Shaping a nanobody against the DNA-binding domain of ModE

A helical surface poses an awkward chemical problem for a binder. On this one, small nonpolar side chains lie among acids, arginines and histidines, so covering the greasy spots also means displacing water from polar groups that then need new partners. The target is the DNA-binding domain of ModE from Pseudomonadota, and the binder is a 116-residue nanobody.

Target sequence: MTPTRLSIRIDLPGGGRIGPGKIALLEAIRTAGSISAAARTLGMSYRRAWLLVEEVNRQLRSPAVTTEAGGRHGGGAALTRAGEQVVDLYHAIEAHAHTAARSEFRALGRLVRREAVSA

Starting nanobody: QLQLVESGGGLVQAGGSLRLSCTASGSYNFMGWFRQGPGKEREFVAYIFARSGDTYYADSVKGRFTISRDNAKNTLYLQMNSLKSEDTAVYYCAAYVRRDGYLDVWGKGTRVTVSS

Structure prediction before any mutation:
Amino acid sequence: MTPTRLSIRIDLPGGGRIGPGKIALLEAIRTAGSISAAARTLGMSYRRAWLLVEEVNRQLRSPAVTTEAGGRHGGGAALTRAGEQVVDLYHAIEAHAHTAARSEFRALGRLVRREAVSA
Amino acid sequence: QLQLVESGGGLVQAGGSLRLSCTASGSYNFMGWFRQGPGKEREFVAYIFARSGDTYYADSVKGRFTISRDNAKNTLYLQMNSLKSEDTAVYYCAAYVRRDGYLDVWGKGTRVTVSS
Repeated sequence: MTPTRLSIRIDLPGGGRIGPGKIALLEAIRTAGSISAAARTLGMSYRRAWLLVEEVNRQLRSPAVTTEAGGRHGGGAALTRAGEQVVDLYHAIEAHAHTAARSEFRALGRLVRREAVSA
Repeated sequence: QLQLVESGGGLVQAGGSLRLSCTASGSYNFMGWFRQGPGKEREFVAYIFARSGDTYYADSVKGRFTISRDNAKNTLYLQMNSLKSEDTAVYYCAAYVRRDGYLDVWGKGTRVTVSS
């Protein structure tokens, strides 16, 4: 049985948002070393992934992702210190929220249909 | 399978120091310390992240407490300096593992009493 999970979107000053999609992209870039490879892992277009990276970088005092112009293997990308901190803080917020609301999650679980069958 | 065992709590005078230890038997994404004072809800104290080694502190303890880890001993520490009466609490070690969401594992706690 899949446990109940939170999905959190954090609204930032200036109108930006950080949520599961942007965090997943940052994690994929960390692992794959490029935006294009990360995009393939996540099943999104390179253009969409690039736009999300630009959005994240604009939201922060220091960019979360740095890129290098293409080379022998095409362009590369890596998480900066700020990028790693954003991922860590997002996951800590998720964990804290889940822990703090454990009784509410349990109560909600008693209201939820055990087999999520639509047909 | 992840198990956490705290130690190091005790009675200490204000201005004094203590070091708490938490031995972990397993792997985790990050670990931290929480505390629960008399009649209060459990509150965050400090985190350390396994991958980066980055640390984060509650405002109430910044500059006084230091979280650290000894990888060889698989032990998490909380060095508590300049202790105040409001630091009196049961201190809990917690670990967070990302597997289809977050699984949080808690120790049984160790009591710290700060006297005037």

All structures and binding changes here come from a model's predictions, not from measurement. Residues are numbered sequentially along each chain, without an antibody numbering scheme. Each trial makes substitutions in the nanobody and is compared with the working design, the best variant so far.

Q: With D54S, Y56N and R98S, is binding to the target tightened or loosened?

A: Loosened, by the model's reckoning. In the starting binder, D54 and R98 form salt bridges with target R81 and E27, while Y56 rests on target L89. The variant cannot be placed reliably. Losing both charges and a ring may explain this, but their effects cannot be separated. The starting design stays.

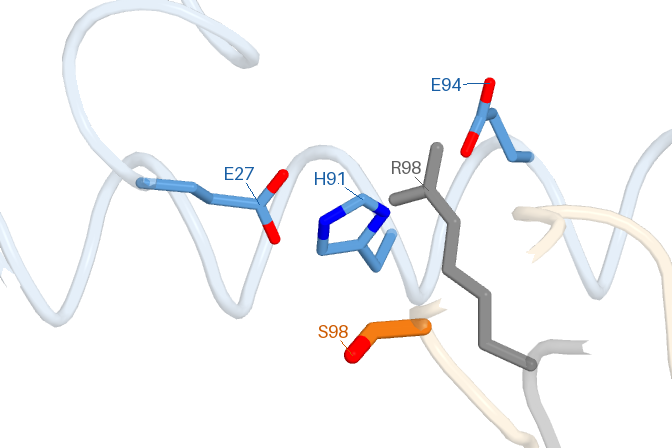
R98S near target E27, H91 and E94, with the old side chain gray, the new one orange and target residues blue. Only one of the repeated predictions is pictured each time, with dashes for its possible hydrogen bonds; the text goes by what most predictions agree on, which may be fewer bonds.

Q: Would F49H be considered an affinity-maturing change?

A: No, it erodes predicted affinity. Binder F49 lies against target D88 and A92, and with histidine there the model finds no dependable arrangement. A smaller, more polar ring probably makes a poorer cover for the alanine methyl group.

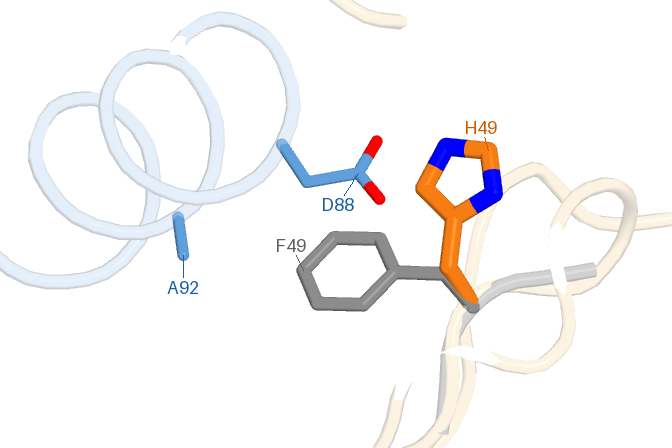
F49H, overlaid on the earlier design's pose, beside target D88 and A92.

Q: Does Y102W improve complementarity at the interface with the target?

A: Yes, predicted binding improves greatly. Binder Y102, in the third hypervariable loop, hydrogen-bonds to target H91 and touches A95. Tryptophan spreads across target H91, E94, A95 and H98, with a hydrogen bond to E94 and a backbone hydrogen bond to H98. Its broad indole seems to span more of the helix while still offering a polar group.

Elsewhere, binder Y96 gains contact with target H96 and T99, and binder D104 with T99, while binder F30 and F44 let go of target H91 and H96, respectively. Y102W enters the working design.

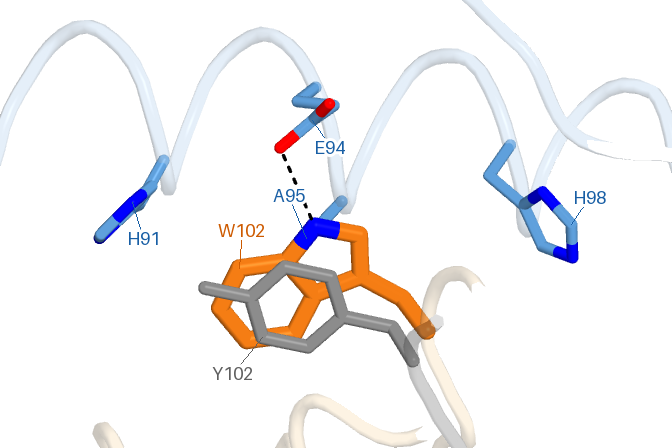
Y102W with target H91, E94, A95 and H98.

Q: Do Y47P, S52E and R98S together tighten or loosen binding?

A: They loosen it sharply in the prediction, leaving no trustworthy pose. Binder Y47 covers target A92 and H96, binder S52 hydrogen-bonds to target D88, and binder R98 engages target E27 and H91. Proline may distort the strand, glutamate may repel D88, and serine cannot keep a salt bridge. Any of these could contribute.

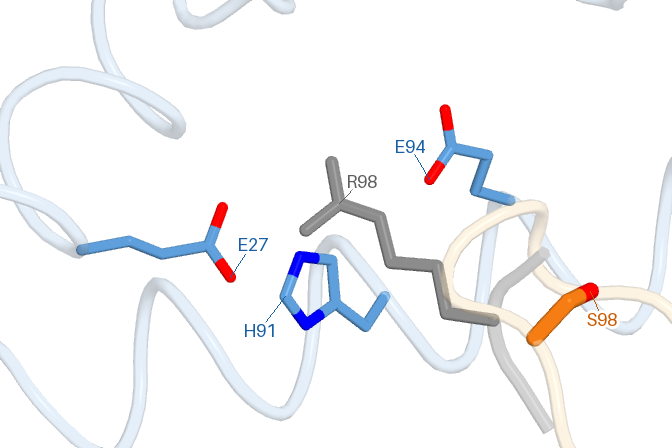
R98S, superimposed on the earlier design's pose, with target E27, H91 and E94.

Q: Would S52Y, Y56L and W102F count as affinity maturation?

A: No, modelled affinity falls steeply. The binder shifts, and its Y52 lies against target R81 and E84 in place of serine's hydrogen bond to D88. Binder L56 and F102 find no lasting partners, giving up target L89 and the whole tryptophan patch. Smaller side chains at these two positions may lack the necessary reach.

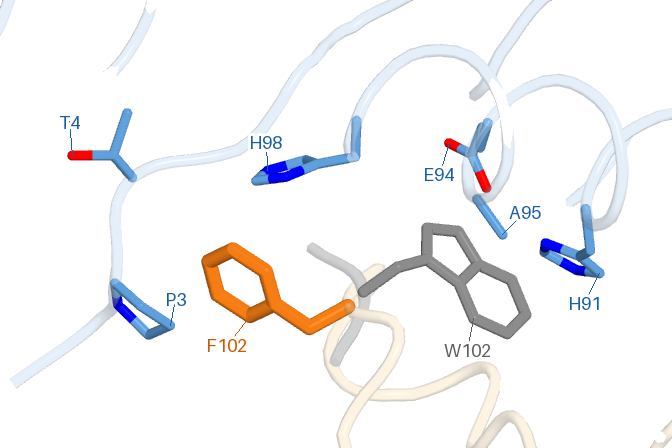
W102F with target H91, E94, A95 and H98, and nearby P3 and T4.

Q: Do D54N, Y96F and R98K improve the fit to the target?

A: Yes, computed binding improves. Binder D54 sits close to another acid, target D88, and neutral asparagine turns that likely repulsion into a hydrogen bond. Binder Y56 now also touches and hydrogen-bonds to D88, and binder S52 reaches target E84.

Binder F96 keeps target A95 but drops H96 and T99, while binder K98 trades arginine's contacts with target E27 and H91 for a salt bridge to E94. Charge relief is an appealing explanation, though no substitution is tested alone. All three join the working design.

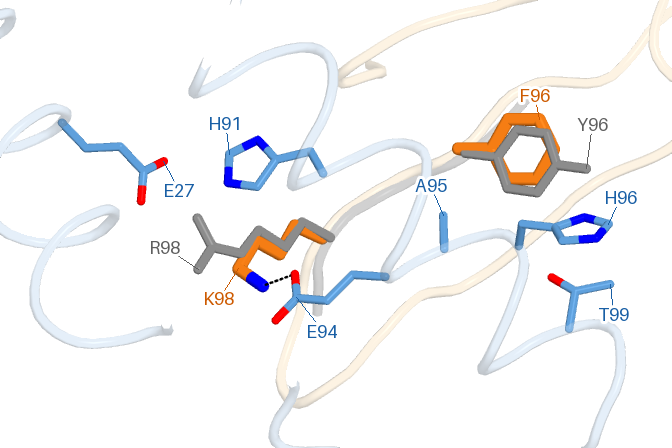
R98K and Y96F among target E27, H91, E94, A95, H96 and T99.

Q: With D100Y, is binding tightened or loosened?

A: Seemingly neither, as modelled. Binder D100 only grazes target R5, whereas tyrosine lies along target T2, P3 and R5 and hydrogen-bonds to R5. The added contacts bring no clear benefit, perhaps because a chain end makes a mobile foothold. The working design keeps D100.

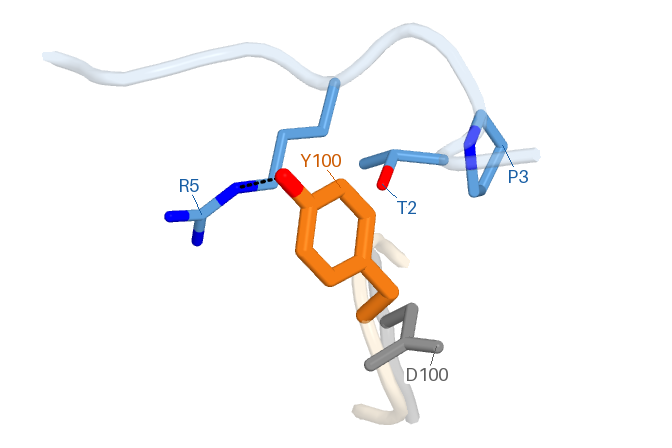
D100Y beside target T2, P3 and R5.

Q: Is F49I an affinity-maturing substitution?

A: No, it severely erodes expected affinity. Both side chains touch target D88. Binder S52 loses target E84, and binder D100 gains a backbone hydrogen bond to target R5. These modest changes do not explain so large a drop, though a branched side chain may fit poorly where a flat ring sits.

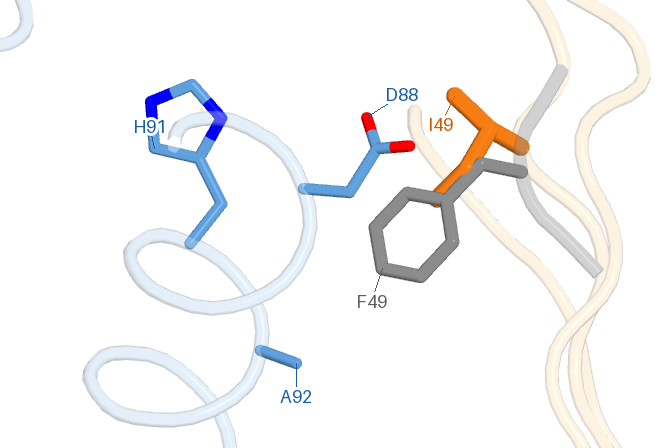
F49I with target D88, H91 and A92.

Q: Does G101E improve complementarity at the interface?

A: No, predicted binding is essentially unchanged. Binder G101 has no consistent partner, while glutamate touches and hydrogen-bonds to target H98. Binder D104 also adds a hydrogen bond to target T99. The cost of stripping water from the new acid may cancel these gains, and the glycine stays.

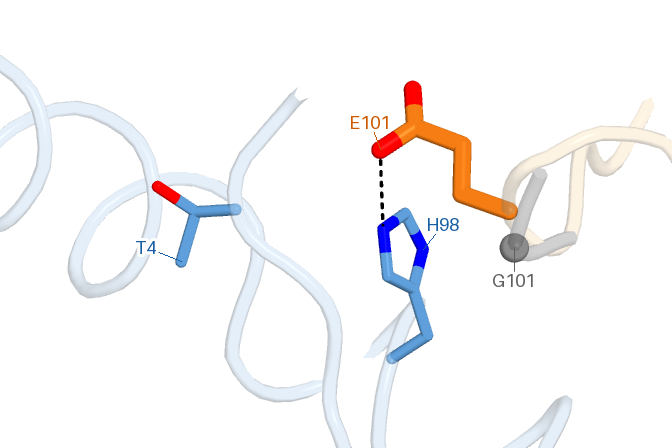
G101E near target T4 and H98.

Q: With Y56F, D100Y and D104E, is the hold on the target tightened or loosened?

A: Loosened, according to the model. Binder F56 still covers target D88 and L89 but lacks the hydroxyl that bonds to D88. Binder Y100 reaches target T2, P3 and R5, and binder E104 keeps the salt bridge to target R102 while hydrogen-bonding to T99. Binder W102 loses its backbone hydrogen bond to target H98. Since D100Y alone changes little, suspicion falls on the other two substitutions or on the combination.

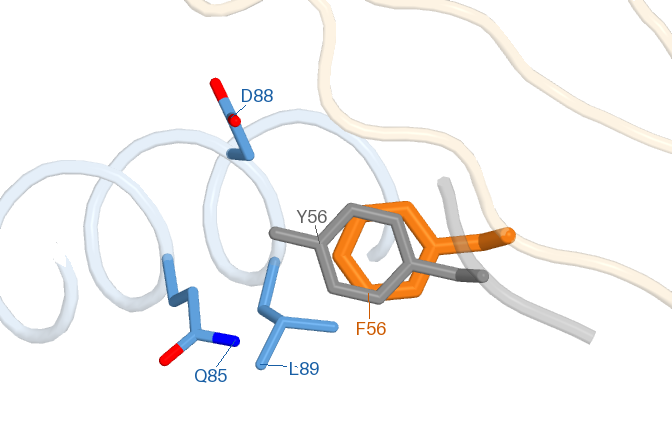
Y56F beside target Q85, D88 and L89.

Q: Would F30Y, S52H and W102Y mature affinity?

A: No, predicted affinity drops heavily, and no convincing complex emerges. The substitutions alter binder F30 over target A92 and A95, enlarge the serine that bonds to target D88, and reverse Y102W. That reversal is a likely contributor, given the earlier comparison of the two rings.

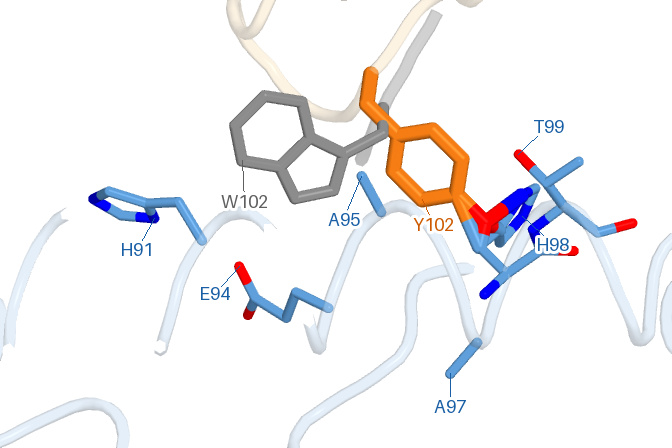
W102Y with target H91, E94, A95, A97, H98 and T99.

Q: Do F30L, S52H and Y56T make the interface more complementary?

A: No, modelled binding becomes much worse. Binder L30 merely brushes target H91 and A95, and binder T56 scarcely reaches target L89, where both aromatic rings had packed. Binder H52 hydrogen-bonds to target E84 instead of D88. New contacts elsewhere, including a salt bridge from binder D100 to target R5, apparently cannot make up for the thinner packing and the lost bonds to D88.

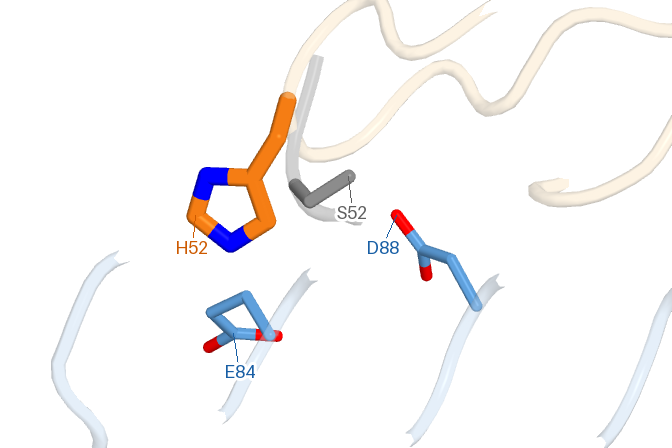
S52H with target E84 and D88.

Q: With Y47F, D100A and W102M, does binding tighten or loosen?

A: Neither, by the look of the prediction. Binder M102 keeps only target E94 from the tryptophan patch, and binder A100, like the aspartate, hardly meets target R5. Binder F47, however, extends from target A92 to A95 and H96, and binder F44 and F49 gain target H96 and A92, respectively. This packing may offset the missing indole. The working design stays as it is.

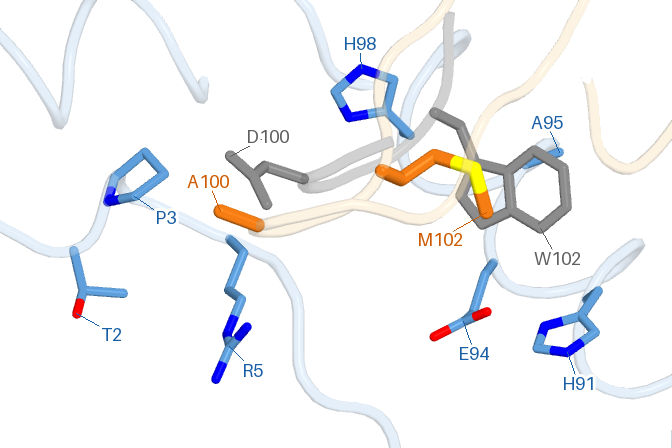
W102M and D100A with target R5, H91, E94, A95 and H98.

Q: Would F30Y alone be considered affinity-maturing?

A: No, it lowers computed affinity. Either ring rests on target A92 and A95, so the contacts do not account for the loss. One possibility is that the added hydroxyl sheds water beside methyl groups that cannot hydrogen-bond to it.

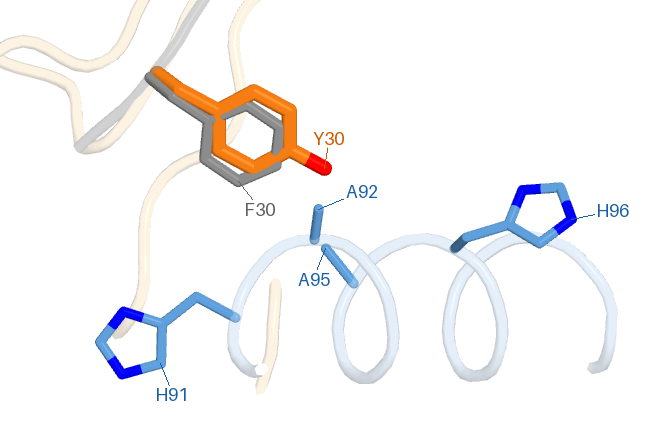
F30Y near target H91, A92, A95 and H96.

Q: Does W102I improve complementarity with the target?

A: No, predicted binding worsens greatly. Isoleucine touches only target E94, giving up H91, A95, H98 and tryptophan's hydrogen bonds. Being nonpolar is evidently not enough here. Methionine makes a similarly limited contact without the penalty, but it is more flexible and comes with other substitutions.

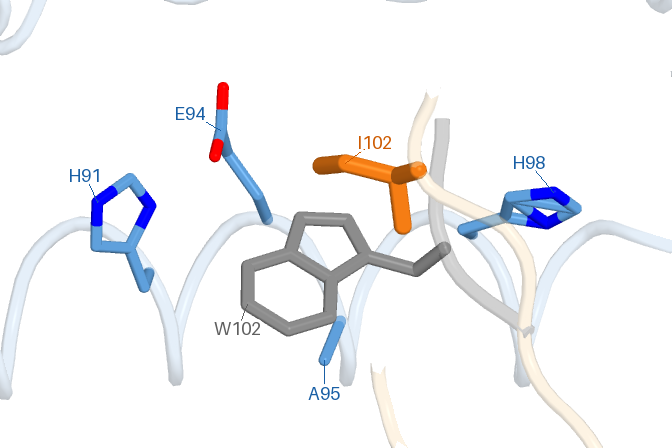
W102I with target H91, E94, A95 and H98.

Q: With G101W, W102Q and D104L, is binding tightened or loosened?

A: Greatly loosened in the model, which cannot settle on a pose. Glutamine removes the indole from binder position 102, and leucine cannot keep the salt bridge from binder D104 to target R102. A tryptophan one position earlier does not rescue this combination.

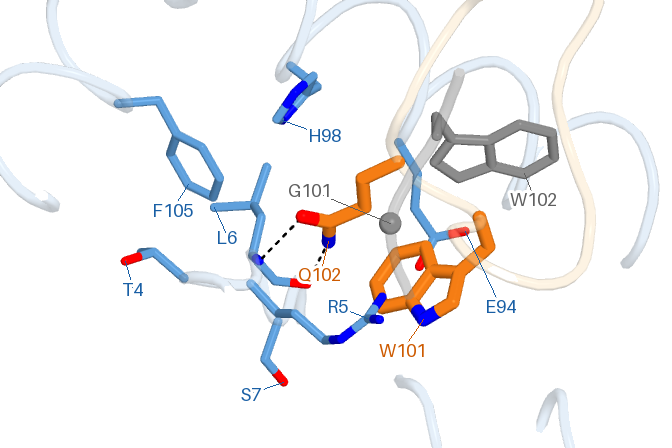
W102Q and G101W with target residues including R5, E94, H98 and F105.

Q: Would F49R, Y56H and D104Y amount to affinity maturation?

A: No, expected affinity declines steeply. The original binder residues contact target D88 from position 49, D88 and L89 from 56, and T99 and R102 from 104. Disturbing both ends of the site may be too much, but the variant's placement is too uncertain to show new contacts.

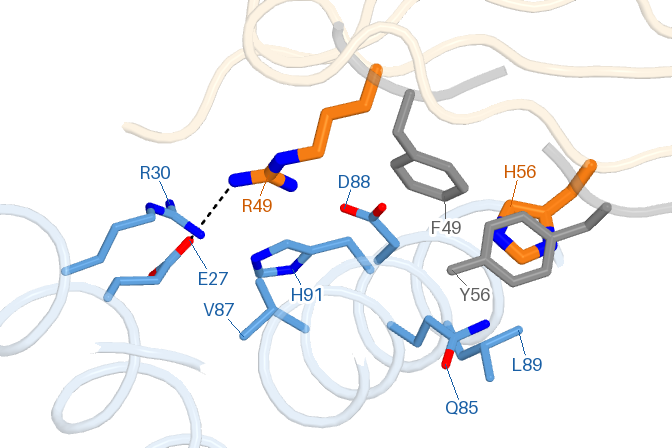
F49R and Y56H with target residues including Q85, D88, L89 and H91.

Q: Do F30M, S52N and W102Q improve the match between the surfaces?

A: No, computed binding is far weaker, with no reliable docking. Flexible chains replace the binder rings that cover target H91, A92, E94, A95 and H98, and a larger amide replaces the serine at target D88. Lost aromatic packing is a plausible cause, though it is not isolated.

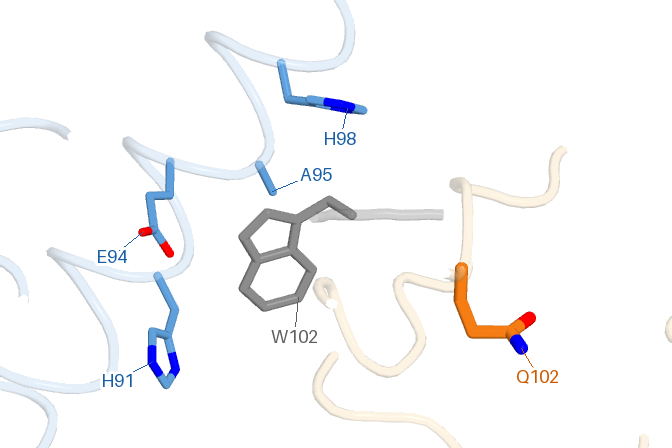
W102Q, laid onto the earlier design's pose, with target H91, E94, A95 and H98.

Q: With F49Y, is binding to the target tightened or loosened?

A: Loosened a great deal, the model suggests. Tyrosine keeps phenylalanine's contact with target D88 and adds a hydrogen bond to its backbone, so the contacts do not explain the result. The hydroxyl may cost more in crowding or lost hydration than its bond returns.

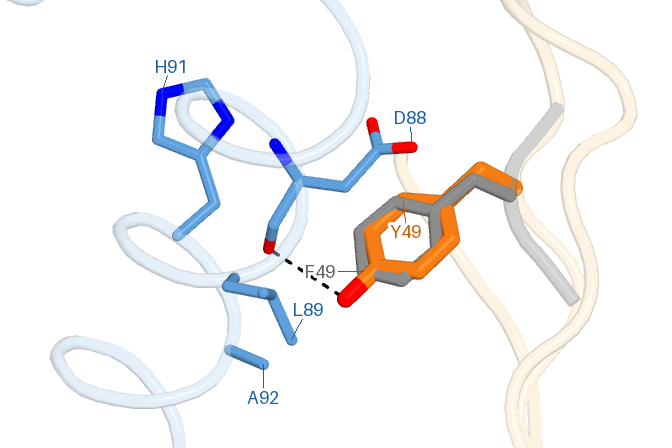
F49Y beside target D88, L89, H91 and A92.

The best design overall carries D54N, Y96F, R98K and Y102W. It is predicted to bind far better than the start, with moderate confidence in the modelled interface.

Final nanobody: QLQLVESGGGLVQAGGSLRLSCTASGSYNFMGWFRQGPGKEREFVAYIFARSGNTYYADSVKGRFTISRDNAKNTLYLQMNSLKSEDTAVYYCAAFVKRDGWLDVWGKGTRVTVSS

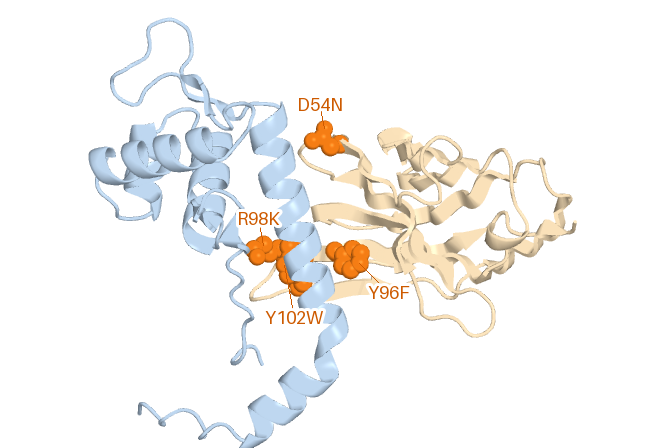
The whole final complex, with the target pale blue, the binder pale orange and side chains that differ from the start as orange spheres.

The predictions favor a binder that lays aromatic rings along the target helix from D88 to H98. Tryptophan at binder position 102 has the clearest support, matched only by methionine in the company of Y47F and D100A. Plain phenylalanine is preferred at binder position 30, over target A92 and A95, and at position 49, where histidine, isoleucine and tyrosine each do worse.

Around these rings, the predictions favor neutral hydrogen-bond donors facing target D88, supplied by binder S52, N54 and Y56. They also favor a design with paired charges, binder K98 at target E94 and binder D104 at target R102, although the evidence for all these positions comes from grouped substitutions. They argue against acids near target D88, hydroxyls on binder F30 or F49, and removing several rings at once, and they give no clear reward for extra contacts from binder positions 100 and 101.